# A minibinder against chorismate-pyruvate lyase, change by change

Our starting design is a minibinder of 91 residues that rests its first and third helices against a chorismate-pyruvate lyase from Verrucomicrobiota. The structures and binding effects we discuss are all computed, and none is measured.

Target sequence: MNEAPRQDEDILAPLIFFYGIGSARPRVTFVQPQELADQERFLLVHDKDMTPHLREYHASEIDLDVAARARIGNYLVRASVLHRRNDGMPVEFGAIGIHLDILPEEAQQLVLEGLVPFGAILERYQVPHSSHPRGYFRISVDQRLADLLGATSGQILFGRCNELRHGSGRVLADVVEVLPRMH

Starting design: SNESLDKLGDKLQELADKGASLAEIVDAFLELSKGLPIPKGYGGFFLMFLAIQAKPDEEVKTTAVYEDAVEIDIINKKTGEIKHHIIEISD

The predicted pose of the binder on its target:
Amino acid sequence: MNEAPRQDEDILAPLIFFYGIGSARPRVTFVQPQELADQERFLLVHDKDMTPHLREYHASEIDLDVAARARIGNYLVRASVLHRRNDGMPVEFGAIGIHLDILPEEAQQLVLEGLVPFGAILERYQVPHSSHPRGYFRISVDQRLADLLGATSGQILFGRCNELRHGSGRVLADVVEVLPRMH
Amino acid sequence: SNESLDKLGDKLQELADKGASLAEIVDAFLELSKGLPIPKGYGGFFLMFLAIQAKPDEEVKTTAVYEDAVEIDIINKKTGEIKHHIIEISD
């Protein structure tokens, strides 16, 4: 596949949707994988889907709570929190932009309902895809992210930008993920 | 309000599917959004939409951001033509 590299603003675009253009946003600083501590590196630096990875790590089913969404034609953007089913602890904030028209119709409907994590939908409908991490970052969270993740405003958390590609080579989704501190 | 924005977005997607230029999509957006408050979240999302629909010889650049507006340039790389637009946003 021979696509031009995307710019940093493009790979953070789903997060920019969540805050709105022109609004104050948490400061994001891109880092190399080696700058991450062992736990954050284990959780973020991989080419697998995040939801199954978190399910295994937390030994819990993972539930989706959609905080915001918008759609223009075939493109859906949403911001969501994943949390552990057993105790409700947040385990990920995710902002994702999805090209719905690539998905089978039934998968599109399930995505629009916003009740099932995207990775689980891809598994259920056997949608061929691969993860292509585009960058890792630290972020000084604001009150809004802190409330969603059970963190403290100003706390430093870590995240990644990931591009999901369909087996055809087309971009399926743009993903920005932020993890709370793990204990 | 979300229903109105979804209908506007469906019309923009229809134009894009028919091969409309970024300039034509922005012109349509400005016309269709008259009298409709455009939330800041949607404004940023619209810019993502333009980037997705951009043909290889097209580019969108944000040139200024204000509390209630965004200025953008739509660039035709083949001809060098640049069209400047102001998009009003609210909330």
């Amino acid at each position: 596949m021979n696509e031009a590299p995307r710019q940093d603003e493009d790979i953070l675009a789903p997060l920019i949707f969540f805050y709105g253009i022109g609004s104050a946003r948490p400061r994001v600083t891109f880092v190399q994988p080696q700058e991450l501590a062992d736990q954050e590196r284990f959780l973020l630096v991989h080419d697998k889907d995040m939801t199954p990875h978190l399910r295994e790590y937390h030994a819990s089913e993972i539930d989706l709570d959609v905080a915001a969404r918008a759609r223009i034609g075939n493109y859906l953007v949403r911001a969501s929190v994943l949390h552990r089913r057993n105790d409700g602890m947040p385990v990920e904030f995710g902002a994702i932009g999805i090209h719905l028209d690539i998905l089978p119709e039934e998968a599109q409907q399930l995505v629009l309902e916003g009740l099932v994590p995207f990775g689980a939908i891809l598994e259920r409908y056997q949608v061929p895809h691969s993860s292509h991490p585009r960058g890792y970052f630290r972020i000084s969270v604001d009150q809004r992210l802190a409330d969603l993740l059970g963190a403290t405003s100003g706390q430093i958390l870590f995240g990644r930008c990931n591009e999901l590609r369909h087996g055809s080579g087309r971009v399926l989704a743009d993903v920005v993920e932020v993890l709370p501190r793990m204990h | 309000s979300n229903e109105s924005l979804d209908k506007l977005g469906d019309k923009l997607q229809e134009l894009a599917d028919k091969g409309a230029s970024l300039a034509e999509i922005v012109d349509a957006f400005l016309e269709l959004s008259k009298g409709l408050p455009i939330p800041k979240g949607y404004g940023g999302f619209f810019l993502m939409f333009l980037a997705i629909q951009a043909k290889p010889d097209e580019e969108v650049k944000t040139t200024a951001v204000y509390e209630d507006a965004v200025e953008i340039d739509i660039i035709n790389k083949k001809t060098g033509e640049i069209k400047h637009h102001i998009i009003e946003i609210s909330d």

Binder helix 3 lays Y42, F45, M48, F49 and I52 across a largely nonpolar surface, formed by the target's strand residues I72, Y75, V77 and H99 and its helical residues A13 and F17. From binder helix 1, D10 forms a salt bridge with target R71, and Q13 hydrogen-bonds to the backbone of target N74. Binder V65, on strand 1, meets I21 in a target loop.

Each variant is built on the best design so far, the working design, and compared with it. All changes are to the binder.

## F45→L

We begin in helix 3, where F45 lies against target F17, A70, R71, I72, Y75, L76 and V77. With leucine there, the design is predicted to bind far more tightly, and we carry the change forward.

Leucine lets go of target F17 and L76 but keeps the rest, while binder D6 gains a salt bridge with target R71. The ring may be too bulky for this spot, with a smaller side chain letting the helices settle.

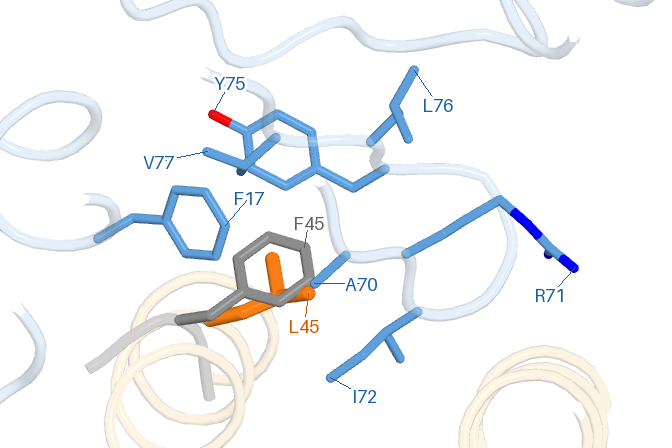
F45→L among target F17, I72, Y75 and V77, with the old side chain gray, the new one orange and target residues blue. These views use one predicted model apiece and draw its polar contacts as dashes; the text follows the consensus of the predictions, so the two can differ.

## S4→E/F49→Y

S4, in helix 1, has no lasting contact with the target, while F49, in helix 3, touches target I72. The pair comes out ahead in the prediction and joins the working design.

E4 stays off the interface, Y49 still meets target I72, and binder Q13 loses its hydrogen bond to target N74. These contacts do not explain the gain, and we cannot credit either change alone.

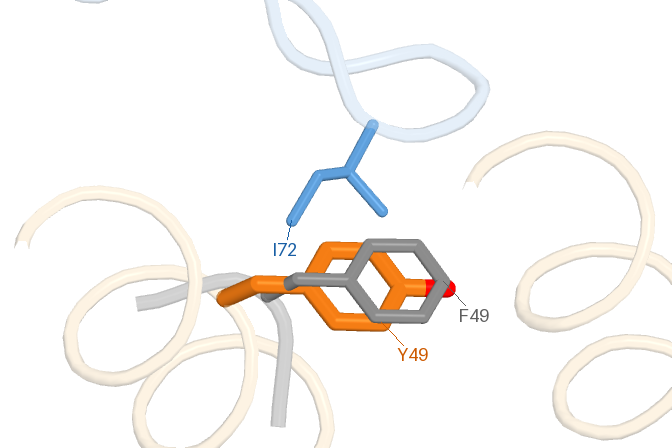
F49→Y beside target I72.

## I52→K

Further along helix 3, I52 rests on target Y75 and H99. Predicted binding is weaker with lysine, so isoleucine stays. Lysine reaches the same partners, which suggests that the cost lies in partly burying a charge against their rings.

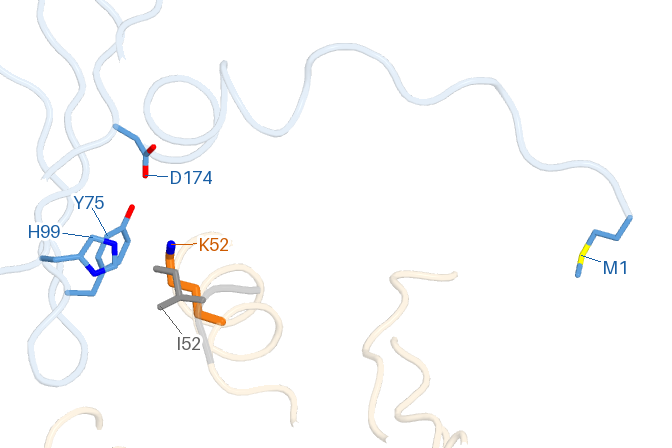
I52→K with target M1, Y75, H99 and D174.

## G9→S/K55→E

G9, in helix 1, grazes target I72 and G73, and the binder's loop residue K55 has no regular partner. Together the changes bring a large predicted loss.

Yet S9 contacts target I72 and hydrogen-bonds to the backbone of G73, while E55 stays free. Serine may crowd a close approach, or the charge reversal may be costly. Notice that a new hydrogen bond does not guarantee a gain.

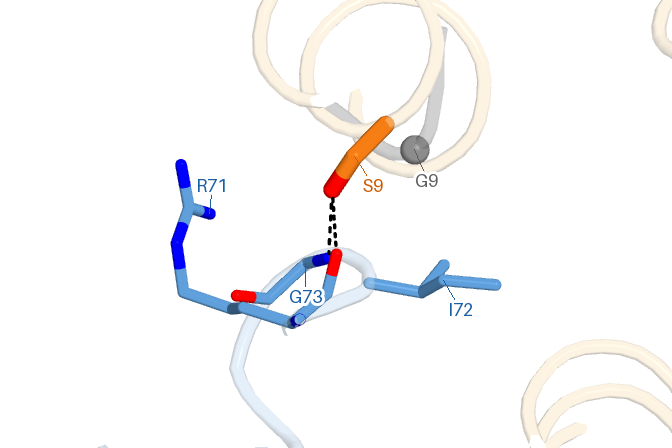
G9→S near target R71, I72 and G73.

## D6→N/D10→E

Now consider the aspartates of helix 1. D6 forms salt bridges with target R69 and R71, and D10 also pairs with that R71. This variant is predicted to bind far more weakly.

N6 and E10 only skim target R71, and the salt bridges are gone, although binder Q13 regains its hydrogen bond. Removing one charge and moving the other outward probably spoils the fit to the arginines, in shares we cannot separate.

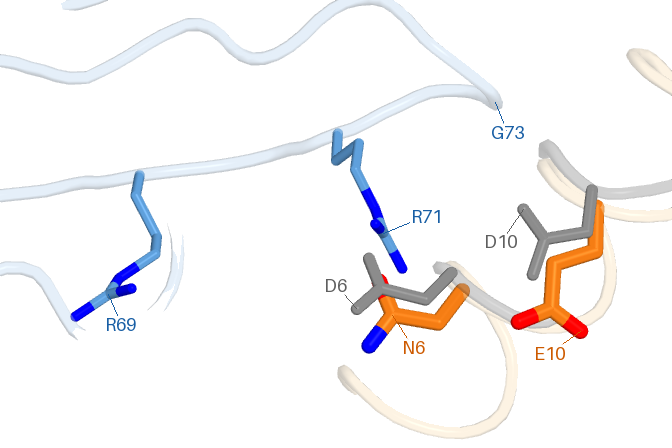
D6→N/D10→E facing target R69, R71 and G73.

## Q53→M

Q53 sits in helix 3 without engaging the target. With methionine, predicted binding is about the same, and we keep glutamine. The new side chain finds no partner either, so its nonpolar surface presumably goes unused.

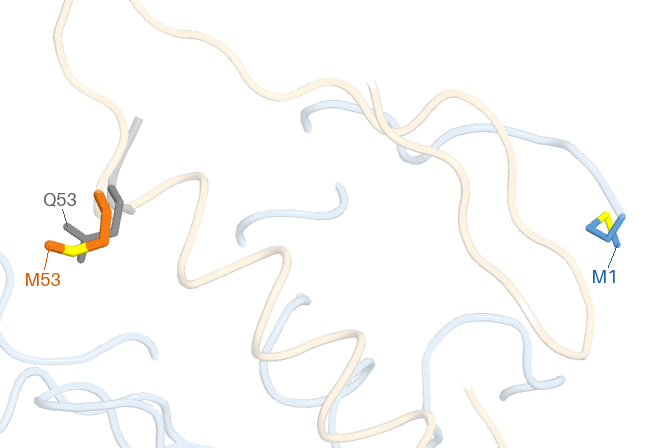
Q53→M with target M1.

## A51→G

A51, in the same helix, also lacks a persistent target contact. The glycine variant comes out level in the prediction and is not adopted. Glycine adds no contact, and the missing methyl group seems to matter little to the interface.

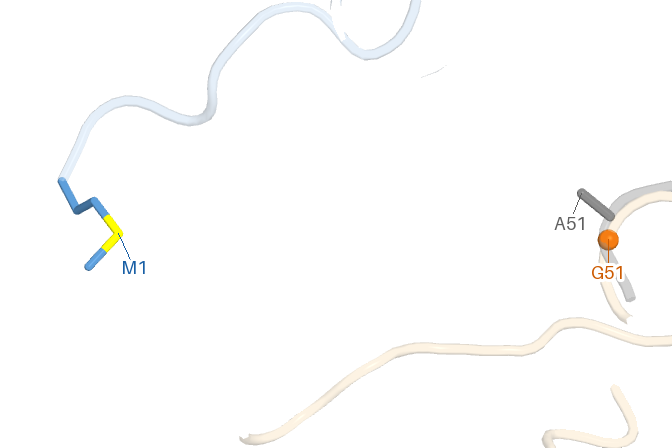
A51→G with target M1.

## D6→W

Here tryptophan replaces the aspartate that pairs with target R69 and R71. The change is computed to be unfavorable.

The ring lies against target R71 and L112, and binder Q13 recovers its hydrogen bond to target N74. Those additions apparently fall short of repaying the lost salt bridges.

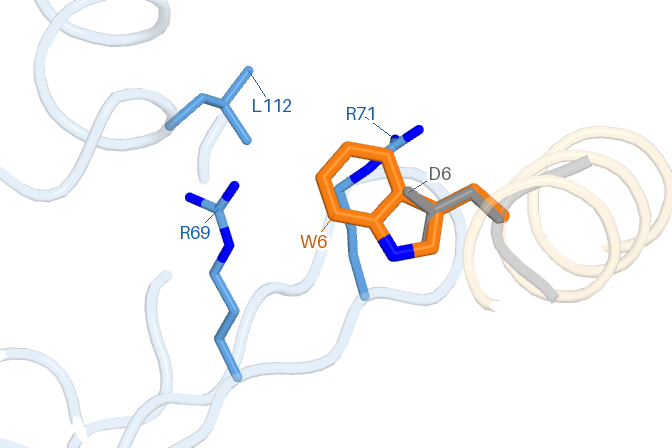
D6→W among target R69, R71 and L112.

## I52→R

We return to I52, the neighbor of target Y75 and H99, this time with arginine. The variant comes out behind in the prediction.

R52 keeps target Y75 but loses H99, and binder M48 slips off target Y75. As with lysine, a long, positively charged side chain seems less suited to this patch than a compact, nonpolar one.

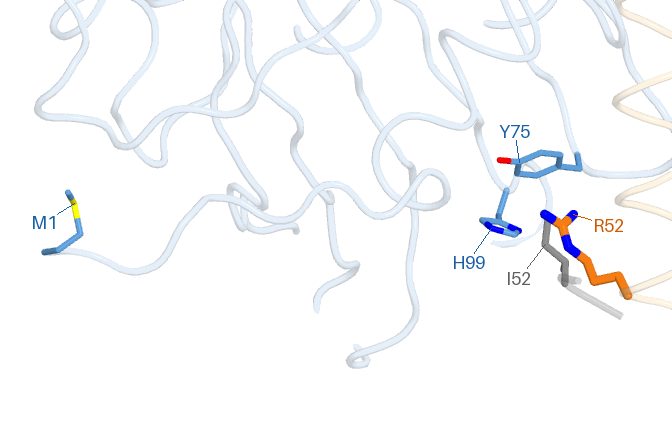
I52→R with target M1, Y75 and H99.

## Q13→V

In the working design, Q13 of helix 1 touches G73 in a target loop. Valine gives a predicted loss.

It contacts target I72 instead, while binder M48 loses target A13 and binder I52 loses target Y75 and H99. A short, branched side chain here may shift the binder enough to loosen helix 3.

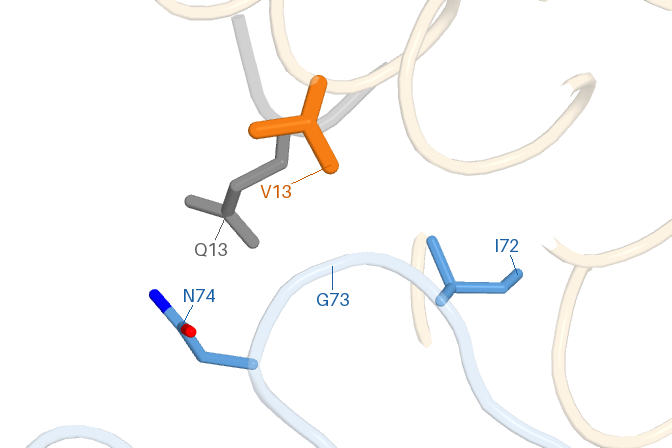
Q13→V near target I72, G73 and N74.

## G41→L

G41, in helix 3, just brushes target F17 and G20. With leucine in its place, the design is predicted to bind more weakly.

Leucine reaches target F17, A68, R69, A70 and V77, but the backbone hydrogen bond between binder K40 and target I21 disappears. The added bulk plausibly props the binder away from that loop.

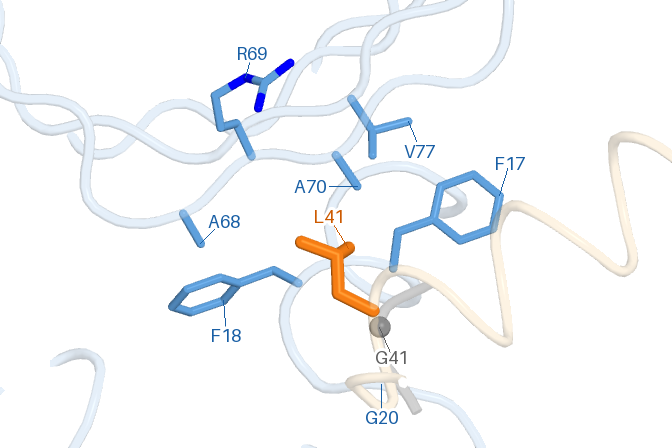
G41→L among target F17, G20, A68, R69, A70 and V77.

## D6→G

Glycine at position 6 takes the place of the aspartate facing target R69 and R71. Predicted binding is far weaker.

G6 holds no contact with the target. This single change points to the value of the salt bridges, and tryptophan's milder loss may reflect the packing it offers in exchange.

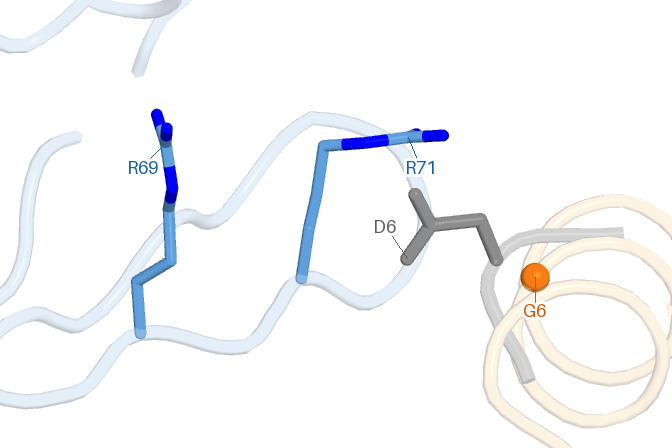
D6→G opposite target R69 and R71.

## D6→F/Y42→L

This variant alters D6, the partner of target R69 and R71, along with Y42, which leans on target I72 from helix 3. It comes out far behind in the prediction.

F6 touches target R71 without a salt bridge, and L42 still meets target I72. The missing charge is a likely cause, given the other variants at position 6, though L42 may contribute.

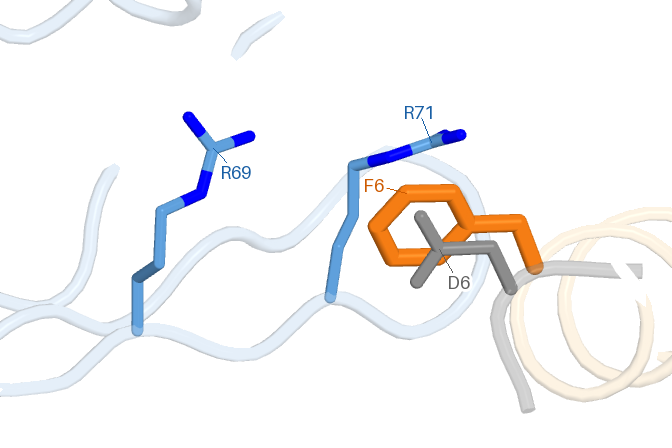
D6→F opposite target R69 and R71.

## G44→Q

G44, in helix 3, makes only glancing contact with target I21. Glutamine is computed to be favorable, and it enters the working design.

Q44 lies against target I16, F17 and I21, and binder L12 now reaches target I72. Glutamine probably fills open space, its methylene groups covering nonpolar surface while its amide can remain near water.

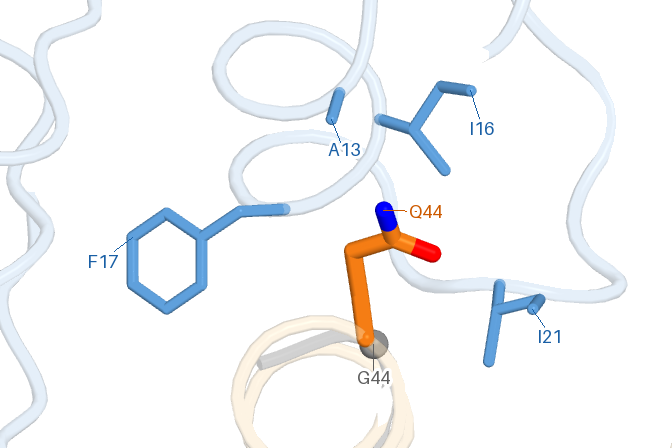
G44→Q among target A13, I16, F17 and I21.

## E71→L

The binder's E71, on strand 2, has no settled contact with the target. Leucine leaves predicted binding essentially unchanged, so glutamate remains. L71 makes no contact either, which suggests that this position lies outside the interface.

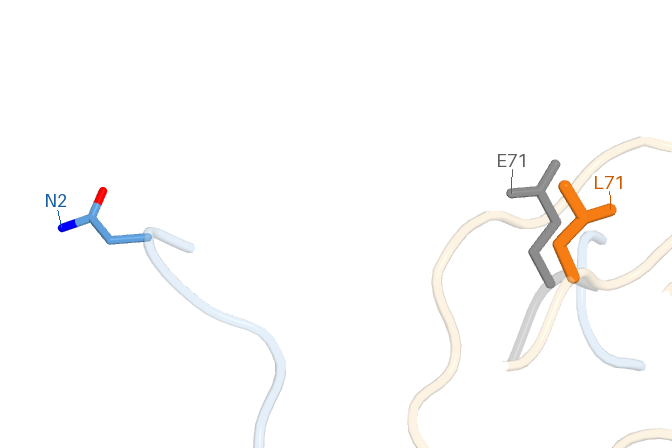
E71→L with target N2.

## L45→S/Y66→Q

L45 sits against target A70, R71, I72, Y75 and V77, while binder Y66, on strand 1, lightly touches target G22. The prediction shows neither a clear gain nor a clear loss, and the working design stands.

S45 retains only target V77, and Q66 has no partner. Elsewhere, binder Q13 gains target N74 and binder M48 gains target V77, while binder L12 loses target I72. Such rearrangement may compensate for the smaller side chain. Although the paired change clouds the comparison, avoiding bulk at position 45 may matter more than having leucine itself.

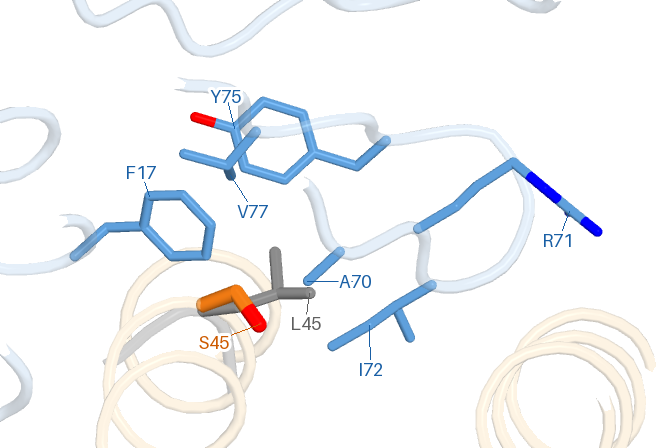
L45→S among target F17, A70, R71, I72, Y75 and V77.

## Y42→Q

Y42, which rests on target I72, now changes alone. With glutamine, predicted binding holds about steady, and tyrosine is retained. Q42 merely grazes target A70, R71 and I72, so the ring's contact appears dispensable.

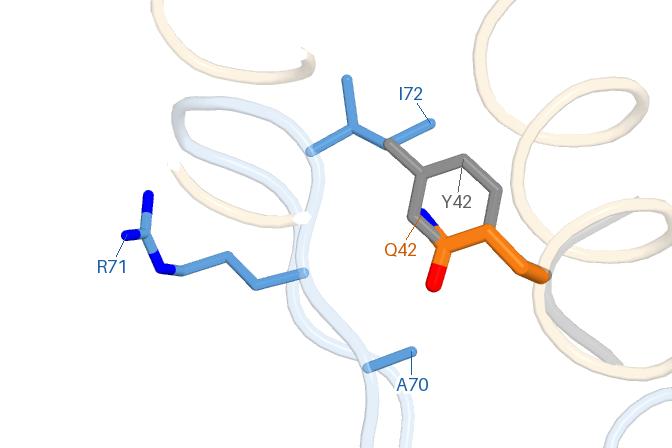
Y42→Q near target A70, R71 and I72.

## S4→E/G44→Q/F45→L/F49→Y

The best design overall carries these four changes. It is predicted to bind far more tightly than the start, and its interface is modelled with confidence.

Final design: SNEELDKLGDKLQELADKGASLAEIVDAFLELSKGLPIPKGYGQLFLMYLAIQAKPDEEVKTTAVYEDAVEIDIINKKTGEIKHHIIEISD

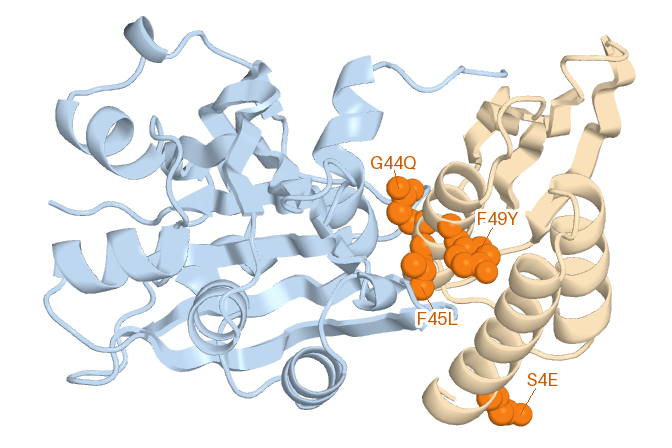
The final complex, with the target pale blue, the binder pale orange and the side chains of S4→E/G44→Q/F45→L/F49→Y as orange spheres.

## What this target wants from a binder

The predictions favor negative charge facing target R69 and R71. Aspartate at binder position 6 has the clearest support, since every variant replacing it falls behind. Binder D10 shares target R71, though it is never changed alone.

Beside those charges, the predictions favor a mostly nonpolar helix 3 with side chains sized to fit. Leucine suits position 45 better than phenylalanine, glutamine at 44 covers target I16, F17 and I21, and isoleucine at 52 meets target Y75 and H99. Binder M48 lies on target A13, P14 and Y75, while binder L12, F46 and Y49 gather around target I72. Binder K40 holds target I21 through a backbone hydrogen bond, with binder V65, V70 and I89 alongside.

The computed results argue against positive charge at binder position 52, leucine's bulk at 41, valine at 13 and the G9→S/K55→E pair. The single changes at 42, 51, 53 and 71 make little difference. Added contact seems to help predicted binding when it leaves the existing salt bridges and backbone pairing intact.